Q: A phenylalanine on one of the target's helices meets two of the binder's loops at once. The target is an SCP2 sterol-binding domain-containing protein from a Saprospiraceae bacterium, possibly just one domain of it, and the binder is a nanobody.

Target sequence: METFDFLMNLPNKVNALALEGMNTCFHFDLEGEGGGQVSVIVENGKMISQSGLVGTASCIIRAQAADLKKVFKGELNPMMAILTGKLKISNQAEMLKFAKLLGWM

Starting nanobody: QVQLVESGGGLVQPGRSLRLSCAASGYGFSIYEVAWYRQAPGKQRELVASIEGNGSTDYADSVKGRFTISRDNGKNTVYLQMNSLKPEDTAVYYCNVEFVDYWGQGTQVTVSS

Computed backbone of the complex, before any changes:
């Protein structure tokens, strides 16, 4: 499973109770093998994923798909990825909510 | 550094039950699909059962109705309840965390009179 496919399937992975009270939109703009553009939208506690950069994002994430996958695998520290420019994030506070959802925290 | 540890294997008579556990240390896997695979001697590794982060399950036809996969995210553990065991269920059982591709070392299940 590649990073694009993982993000597109994210609604099937996250517990709906963890989404309660959340209203946000993330744009993932990922380059390289296994990449693509994904919008992860949470409205009224329900998450959907759509291909492309849909709507107005609260947070934009730009990276090589391989580097983001290394973050998921624990092979690349997300703070080091940000400091070295491998992971570019427009809103770190909003990304923190997403990181907690993914179990990175 | 994530460690997956399978446990619960053993030697049992046909018709008996075993419960396998797959536990991860130092890393939460609550959002990842976790799968049990098995490999009998001289055979290819085959999917037995899987459970998604949201709790949705899937089973190989050969185990439907006999095996149940479940997860306890509070304990960071996935279980495989194996009822009505048959000699053909004899194999090494492995757990896998999809996407991140972590594998355990396997636990042996032997079903023999």
């Amino acid at each position: 499973m590649e990073t694009f496919d993982f993000l597109m399937n994210l609604p099937n992975k996250v517990n709906a109770l963890a989404l309660e009270g959340m209203n946000t939109c993330f744009h993932f703009d990922l380059e390289g093998e296994g990449g693509g553009q994904v919008s992860v939208i949470v409205e009224n506690g329900k998450m959907i994923s759509q291909s492309g950069l849909v709507g107005t994002a609260s947070c934009i994430i730009r990276a090589q798909a391989a580097d983001l996958k290394k973050v998921f695998k624990g092979e690349l520290n997300p703070m080091m990825a940000i400091l070295t420019g491998k992971l570019k994030i427009s809103n770190q506070a909003e990304m923190l909510k997403f990181a907690k959802l993914l179990g990175w925290m | 550094q994530v460690q997956l540890v399978e446990s619960g294997g053993g030697l049992v008579q046909p018709g008996r039950s075993l419960r396998l556990s797959c536990a991860a240390s130092g890393y939460g896997f609550s959002i990842y699909e976790v799968a049990w695979y098995r490999q009998a001697p001289g055979k290819q590794r085959e999917l037995v059962a899987s459970i998604e982060g949201n709790g949705s399950t899937d089973y190989a036809d050969s185990v439907k109705g006999r095996f149940t996969i479940s997860r306890d995210n509070g304990k960071n553990t996935v279980y495989l309840q194996m009822n009505s065991l048959k000699p053909e269920d004899t194999a090494v059982y492995y757990c896998n965390v999809e996407f991140v591709d972590y594998w355990g070392q396997g636990t042996q299940v032997t079903v023999s009179s």

How do they fit together?

A: Every structure and outcome here is computed, and none is measured. Numbering runs sequentially along each chain, not by an antibody scheme. That phenylalanine is the target's F72, approached by the binder's CDR1 and CDR3. Both loops also reach the target's F6, while CDR2 faces its N12 and K13. Swaps are always in the binder, and each variant is compared with the current lead, initially the starting design.

Q: Estimate whether I31K+F99W improves, impairs or maintains binding.

A: It likely impairs it severely. I31 in CDR1 rests against the target's L102, and F99 in CDR3 nestles among the target's M1, E2, T3, F6, K69 and F72. The variant has no reliable placement. A charge beside leucine or an oversized ring could be responsible.

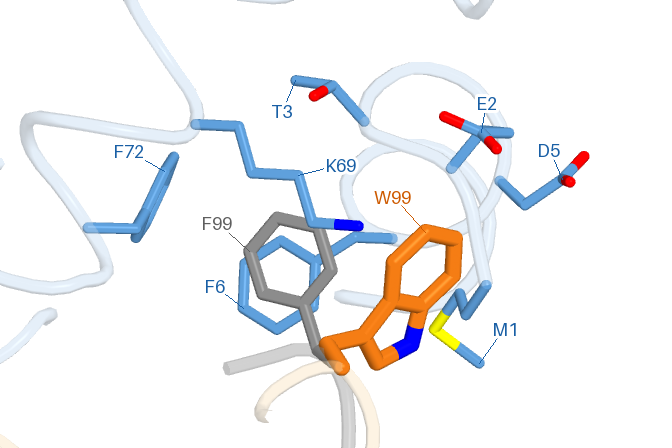
F99W overlaid on the earlier pose near target M1, T3, F6, K69 and F72, with the old side chain gray, the new one orange and target residues blue. Throughout, dashed lines are the polar contacts of just the one model drawn; the text goes by what most predictions agree on, which may be fewer bonds.

Q: Gain, loss or no change from G53Q+N54P?

A: A large predicted loss. In CDR2, G53 only grazes the target's N12 and K13, while N54 lies against N12 and hydrogen-bonds to its backbone. No dependable complex emerges. Proline lacks a backbone NH and may disrupt that pairing, though the swaps cannot be judged separately.

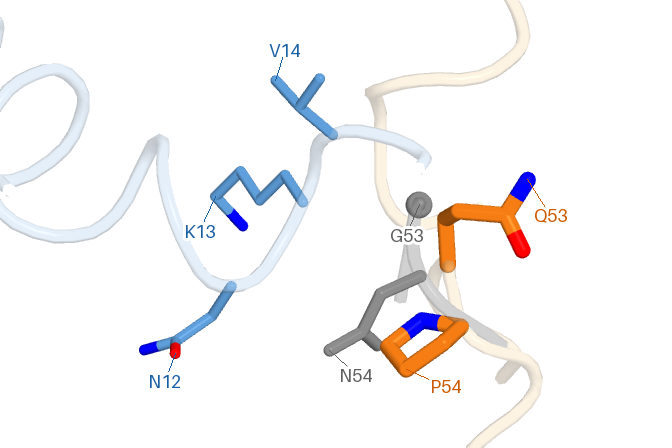
G53Q+N54P beside target N12, K13 and V14.

Q: Should Y32L+E33N be considered a downgrade from the current lead?

A: Yes, a steep predicted downgrade. In CDR1, Y32 leans on the target's F6 and E33 brushes its K13. Removing both an aromatic ring and a negative charge near that lysine leaves the binding position uncertain.

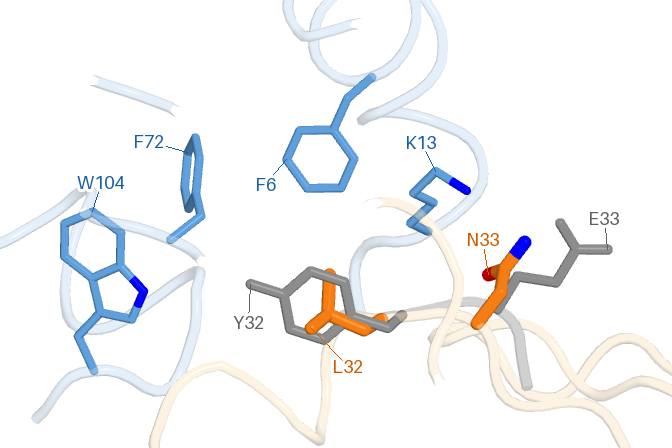
Y32L+E33N with target F6, K13, F72 and W104.

Q: Is Y32D likely to help, hurt or maintain binding?

A: It likely hurts badly, and no convincing pose remains. This single swap shows that position 32 matters. Aspartate is short and charged, presumably a poor partner for the target's F6 ring.

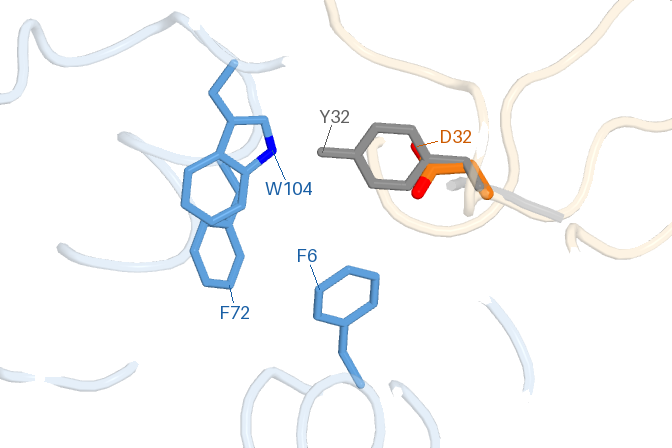
Y32D with target F6, F72 and W104.

Q: Gain, loss or no change from G28F+V100T?

A: A predicted loss, with a shifted pose. Position 28 in CDR1, previously without a steady partner, pairs backbones with the target's M105. T100 in CDR3 keeps valine's contact with the target's K73 but loses F72. The binder's F29 now touches F72, while its Y27 gives up a hydrogen bond to that residue's backbone and meets the target's N77 and P78. The binder's N54 loosens its hold on N12. The new contacts apparently do not repay the old ones.

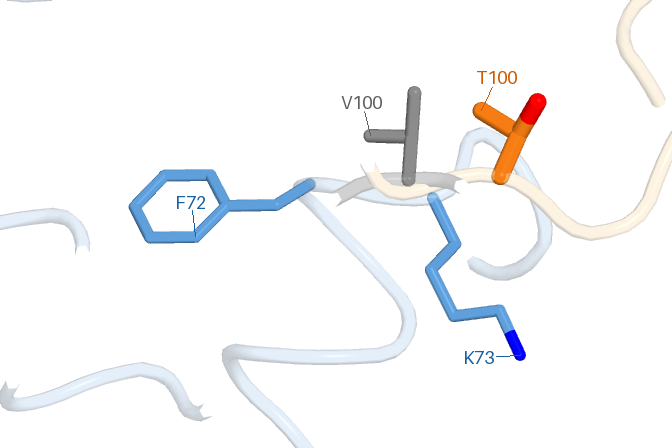
V100T beside target F72 and K73.

Q: Would F99Y be a downgrade?

A: No, a predicted upgrade, and it becomes the current lead. Tyrosine keeps all of phenylalanine's neighbours and adds a hydrogen bond to the target's T3, while its backbone bonds to the target's K69. The hydroxyl seems to suit a niche that mixes greasy and polar groups.

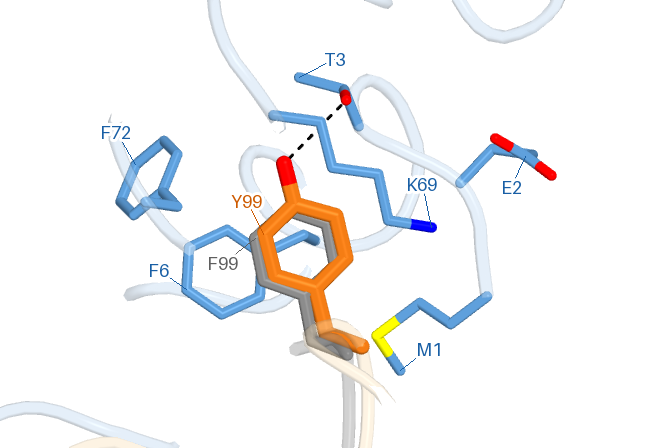
F99Y among target M1, E2, T3, F6, K69 and F72.

Q: Estimate the effect of Y99T on binding.

A: It likely impairs it greatly, leaving no trustworthy pose. Threonine has a hydroxyl too, but is probably too short to span the space between the target's T3, F6 and F72 as the ring does.

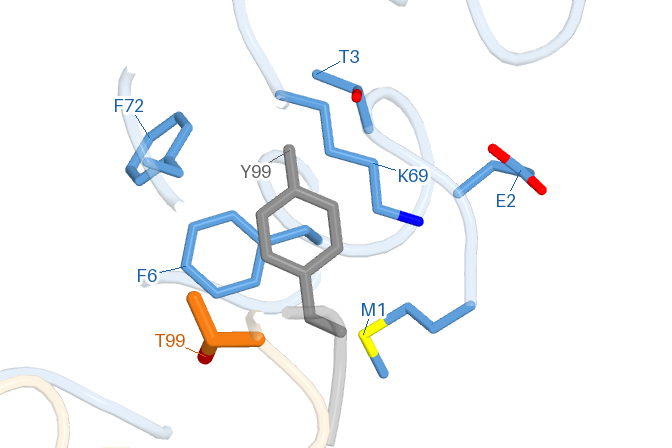
Y99T overlaid on the earlier pose among target M1, E2, T3, F6, K69 and F72.

Q: Gain, loss or no change from Y27L+Y32F?

A: A predicted gain, and both swaps enter the current lead. L27 gives up tyrosine's hydrogen bond to the target's F72 backbone and only skims F72, K73 and G74. F32 keeps the target's F6 and also reaches F72. A fully nonpolar ring plausibly suits those phenylalanines, but the credit belongs to the pair of swaps.

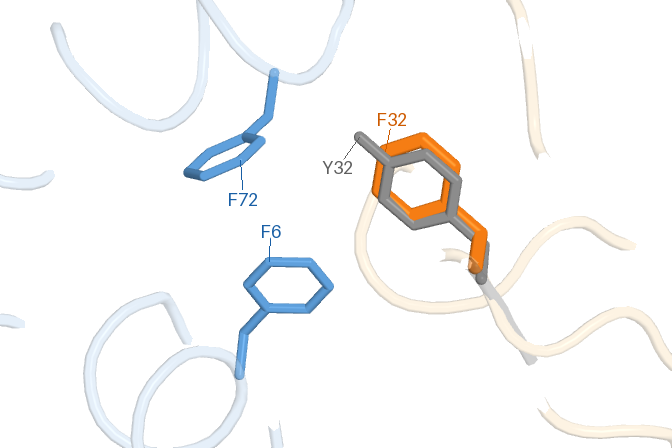
Y32F beside target F6 and F72.

Q: Does I31P+Y102E count as a downgrade?

A: Yes, a major one in the prediction. I31 now touches the target's F72 and L102, while the binder's Y102, in CDR3, lies against the target's K73 and bonds to its backbone. The variant cannot be placed reliably. Proline may distort CDR1, and glutamate, though opposite in charge to K73, lacks tyrosine's broad surface.

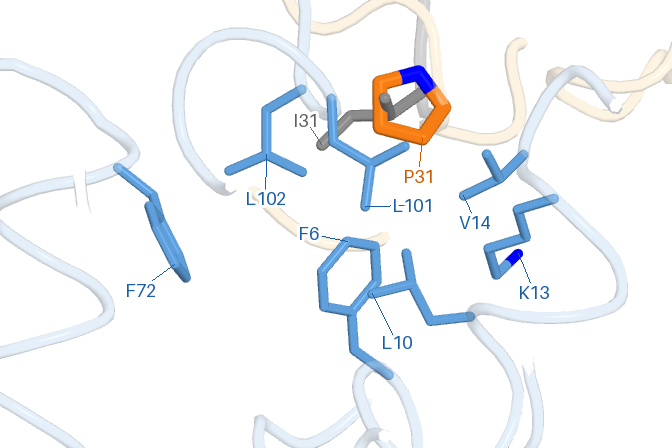
I31P near target F6, V14, F72 and L102.

Q: Will S30Q+Y99S improve, impair or maintain binding?

A: It likely impairs it heavily, with no clear docking position. S30 in CDR1 has only a glancing contact with the target's K13. Serine at 99 removes the ring, as threonine does, which could explain the result without any harm from Q30.

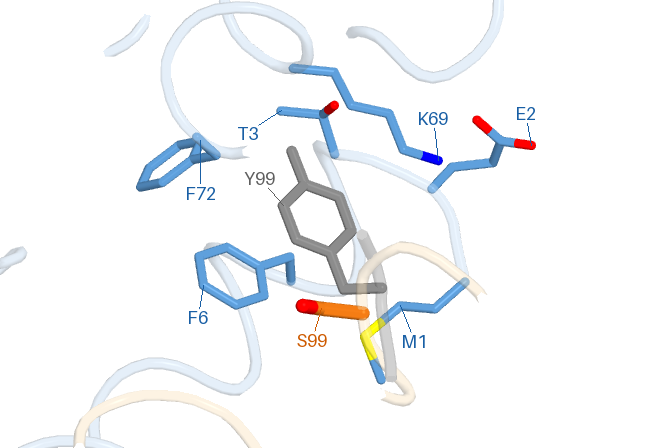
Y99S overlaid on the earlier pose among target M1, E2, T3, F6, K69 and F72.

Q: Gain, loss or no change from Y99N+V100D?

A: A large predicted loss, and the pose is unresolved. Both CDR3 residues normally cover the target's F72, with V100 also against K73. Small polar or charged replacements probably serve that aromatic surface poorly, even with lysines nearby.

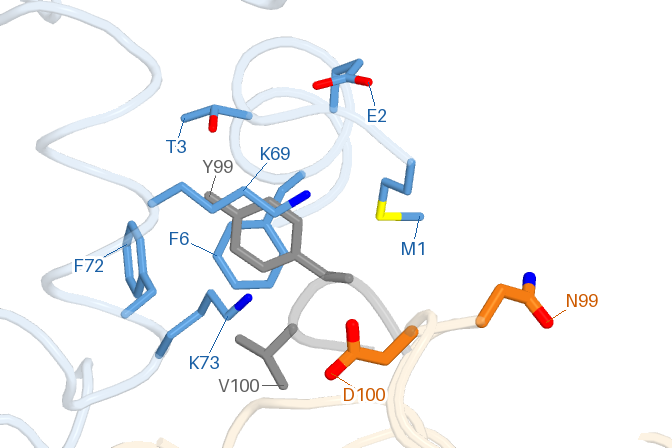
Y99N+V100D overlaid on the earlier pose near target F6, K69, F72 and K73.

Q: Is E52Q+Y99F a downgrade from the current lead?

A: Yes, a pronounced predicted downgrade. In CDR2, E52's salt bridge with the target's K13 becomes a neutral hydrogen bond. F99 loses the bonds to the target's T3 and K69 and the contact with E2. The binder's F32 also leaves F72, and its N54 loses backbone pairing with N12. Undoing F99Y probably contributes, so the cost of losing the charge is unclear.

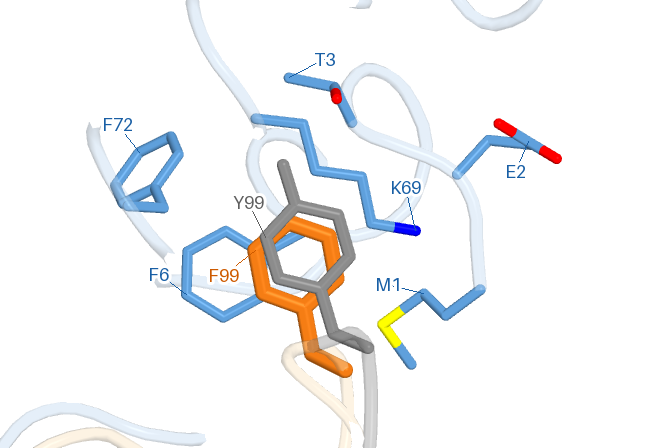
Y99F among target M1, E2, T3, F6, K69 and F72.

Q: Estimate whether E52P+G53Q improves, impairs or maintains binding.

A: It likely improves it, and this becomes the current lead. P52 rests against the target's K13, and the binder's E33 takes over the salt bridge. Q53 pairs backbones with K13, touches the target's V14 and bonds to the backbones of its N15 and L102. In CDR1, S30 gains a bond to the target's G103 backbone and I31 reaches W104. The binder's N54 trades some of its hold on N12 for K13 and V14.

Proline may shape the loop so that glutamine's amide can reach the target's backbone, though neither swap is isolated. The result also points to N54P as the likelier problem in G53Q+N54P.

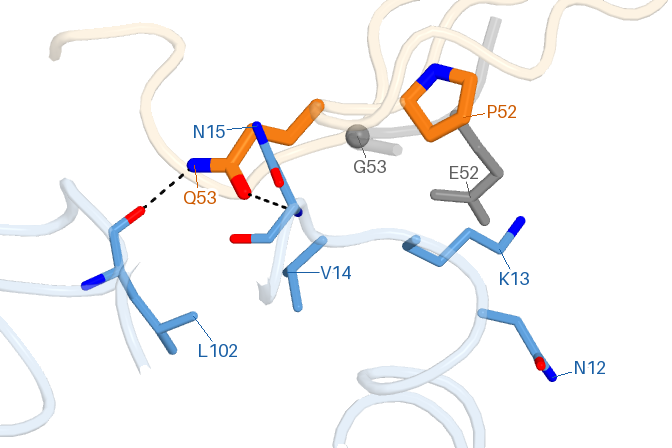
E52P+G53Q with target N12, K13, V14, N15 and L102.

Q: Gain, loss or no change from P52Q+V100P?

A: A large predicted loss, without a credible pose. P52 sits against the target's K13, and V100 against its F72 and K73. Removing proline may relax CDR2, while adding one may bend CDR3 away from its partners.

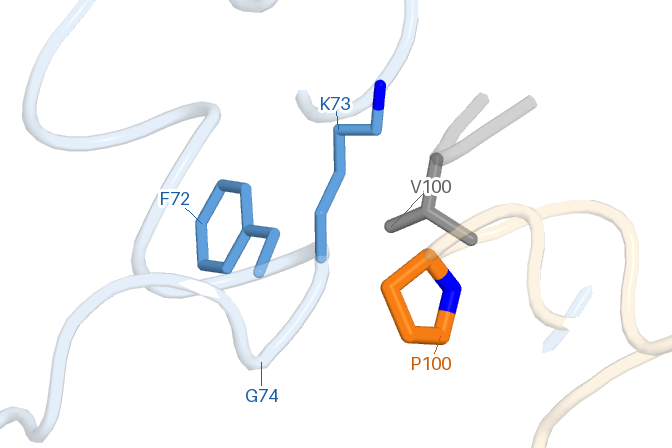
V100P beside target F72, K73 and G74.

Q: Should L27G be considered a downgrade?

A: Yes, a sharp predicted downgrade. L27 only brushes the target's F72 and K73, and glycine makes no steady contact. Farther away, the binder's I31 loses W104, its Q53 loses the bond to the target's L102 and its N54 loses V14, although its S30 gains a bond to L102's backbone. Leucine may help hold CDR1 in shape.

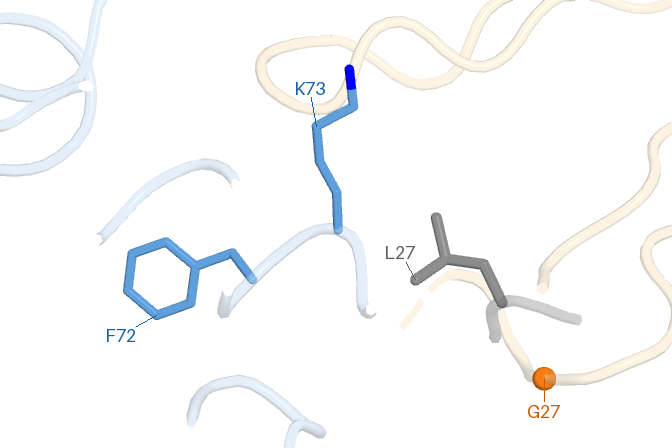
L27G near target F72 and K73.

Q: What is the estimate for F32I+N54I: better, worse or the same?

A: Likely much worse, with no settled placement. F32's ring meets the target's F6 and F72, while N54 bonds to the backbones of the target's N12 and K13. Isoleucine offers neither a flat ring nor a side-chain amide, and either absence could matter.

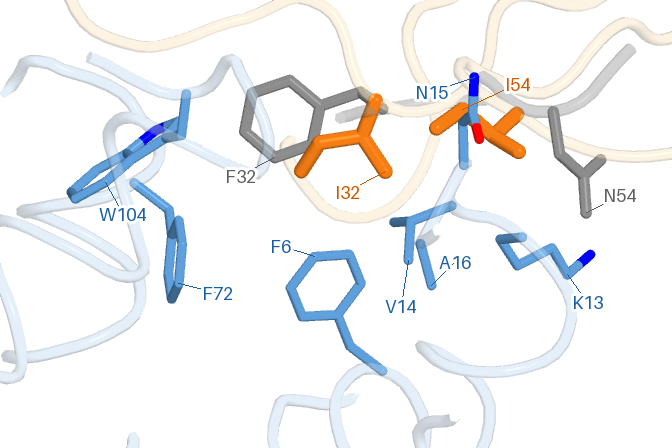
F32I+N54I overlaid on the earlier pose near target F6, K13, V14 and F72.

Q: Gain, loss or no change from F32L+P52E?

A: A large predicted loss, and the binding geometry is uncertain. Leucine removes the ring facing the target's F6 and F72, echoing the other nonaromatic swaps at 32. Glutamate at 52 works in earlier leads, but may fit less well now that the binder's E33 pairs with the target's K13.

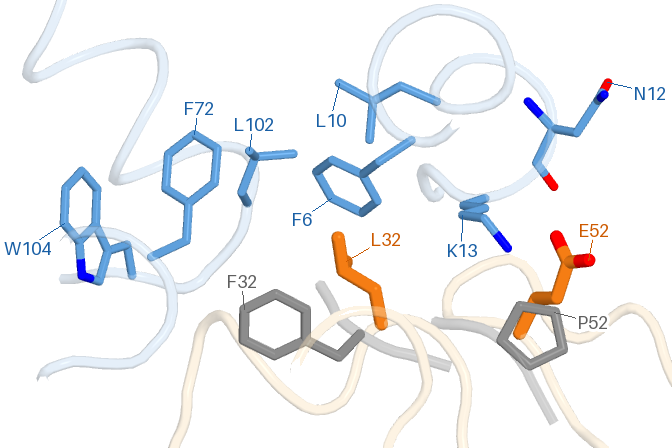
F32L+P52E near target F6, K13, F72 and W104.

Q: Would L27V be a downgrade?

A: Yes, a substantial predicted downgrade. Valine loses leucine's light touch on the target's F72 and K73, which hardly explains so large an effect. Since tyrosine and leucine both serve here, while glycine and valine fare badly, length may matter.

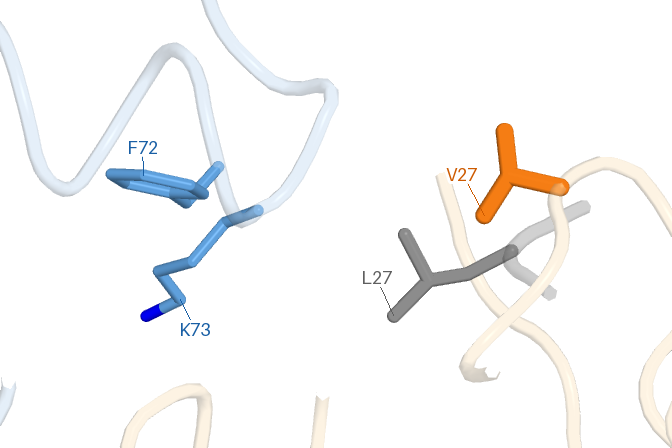
L27V near target F72 and K73.

Q: Which design comes out best overall?

A: The one carrying Y27L+Y32F+E52P+G53Q+F99Y. It is predicted to bind far better than the start, with a confidently modelled interface.

Final sequence: QVQLVESGGGLVQPGRSLRLSCAASGLGFSIFEVAWYRQAPGKQRELVASIPQNGSTDYADSVKGRFTISRDNGKNTVYLQMNSLKPEDTAVYYCNVEYVDYWGQGTQVTVSS

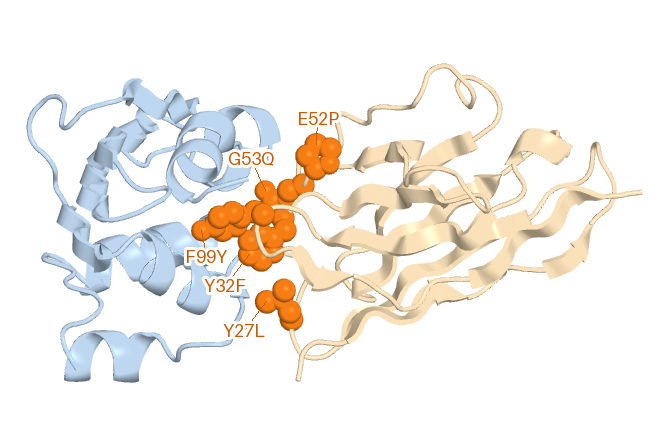
The final complex, with the target pale blue, the binder pale orange and side chains that differ from the start as orange spheres.

Q: What does this target want from a binder?

A: The predictions favor aromatic rings against the target's F6 and F72: phenylalanine at binder position 32, and tyrosine at 99, which also bonds to the target's T3. Around them, the binder's I31 covers the target's F6, V14, L102 and W104, its V100 meets F72 and K73, and its Y102 holds K73.

On the polar side, they favor the binder's P52, Q53 and N54 along the target's backbone from N12 to N15, with its E33 countering K13's charge and its S30 bonding to G103. Position 27 prefers leucine to shorter residues despite its faint contact.

They argue against small polar residues at 99 and nonaromatic ones at 32. Proline at 31, 54 or 100 and charges at 31, 100 or 102 also look risky, though those appear only alongside other swaps.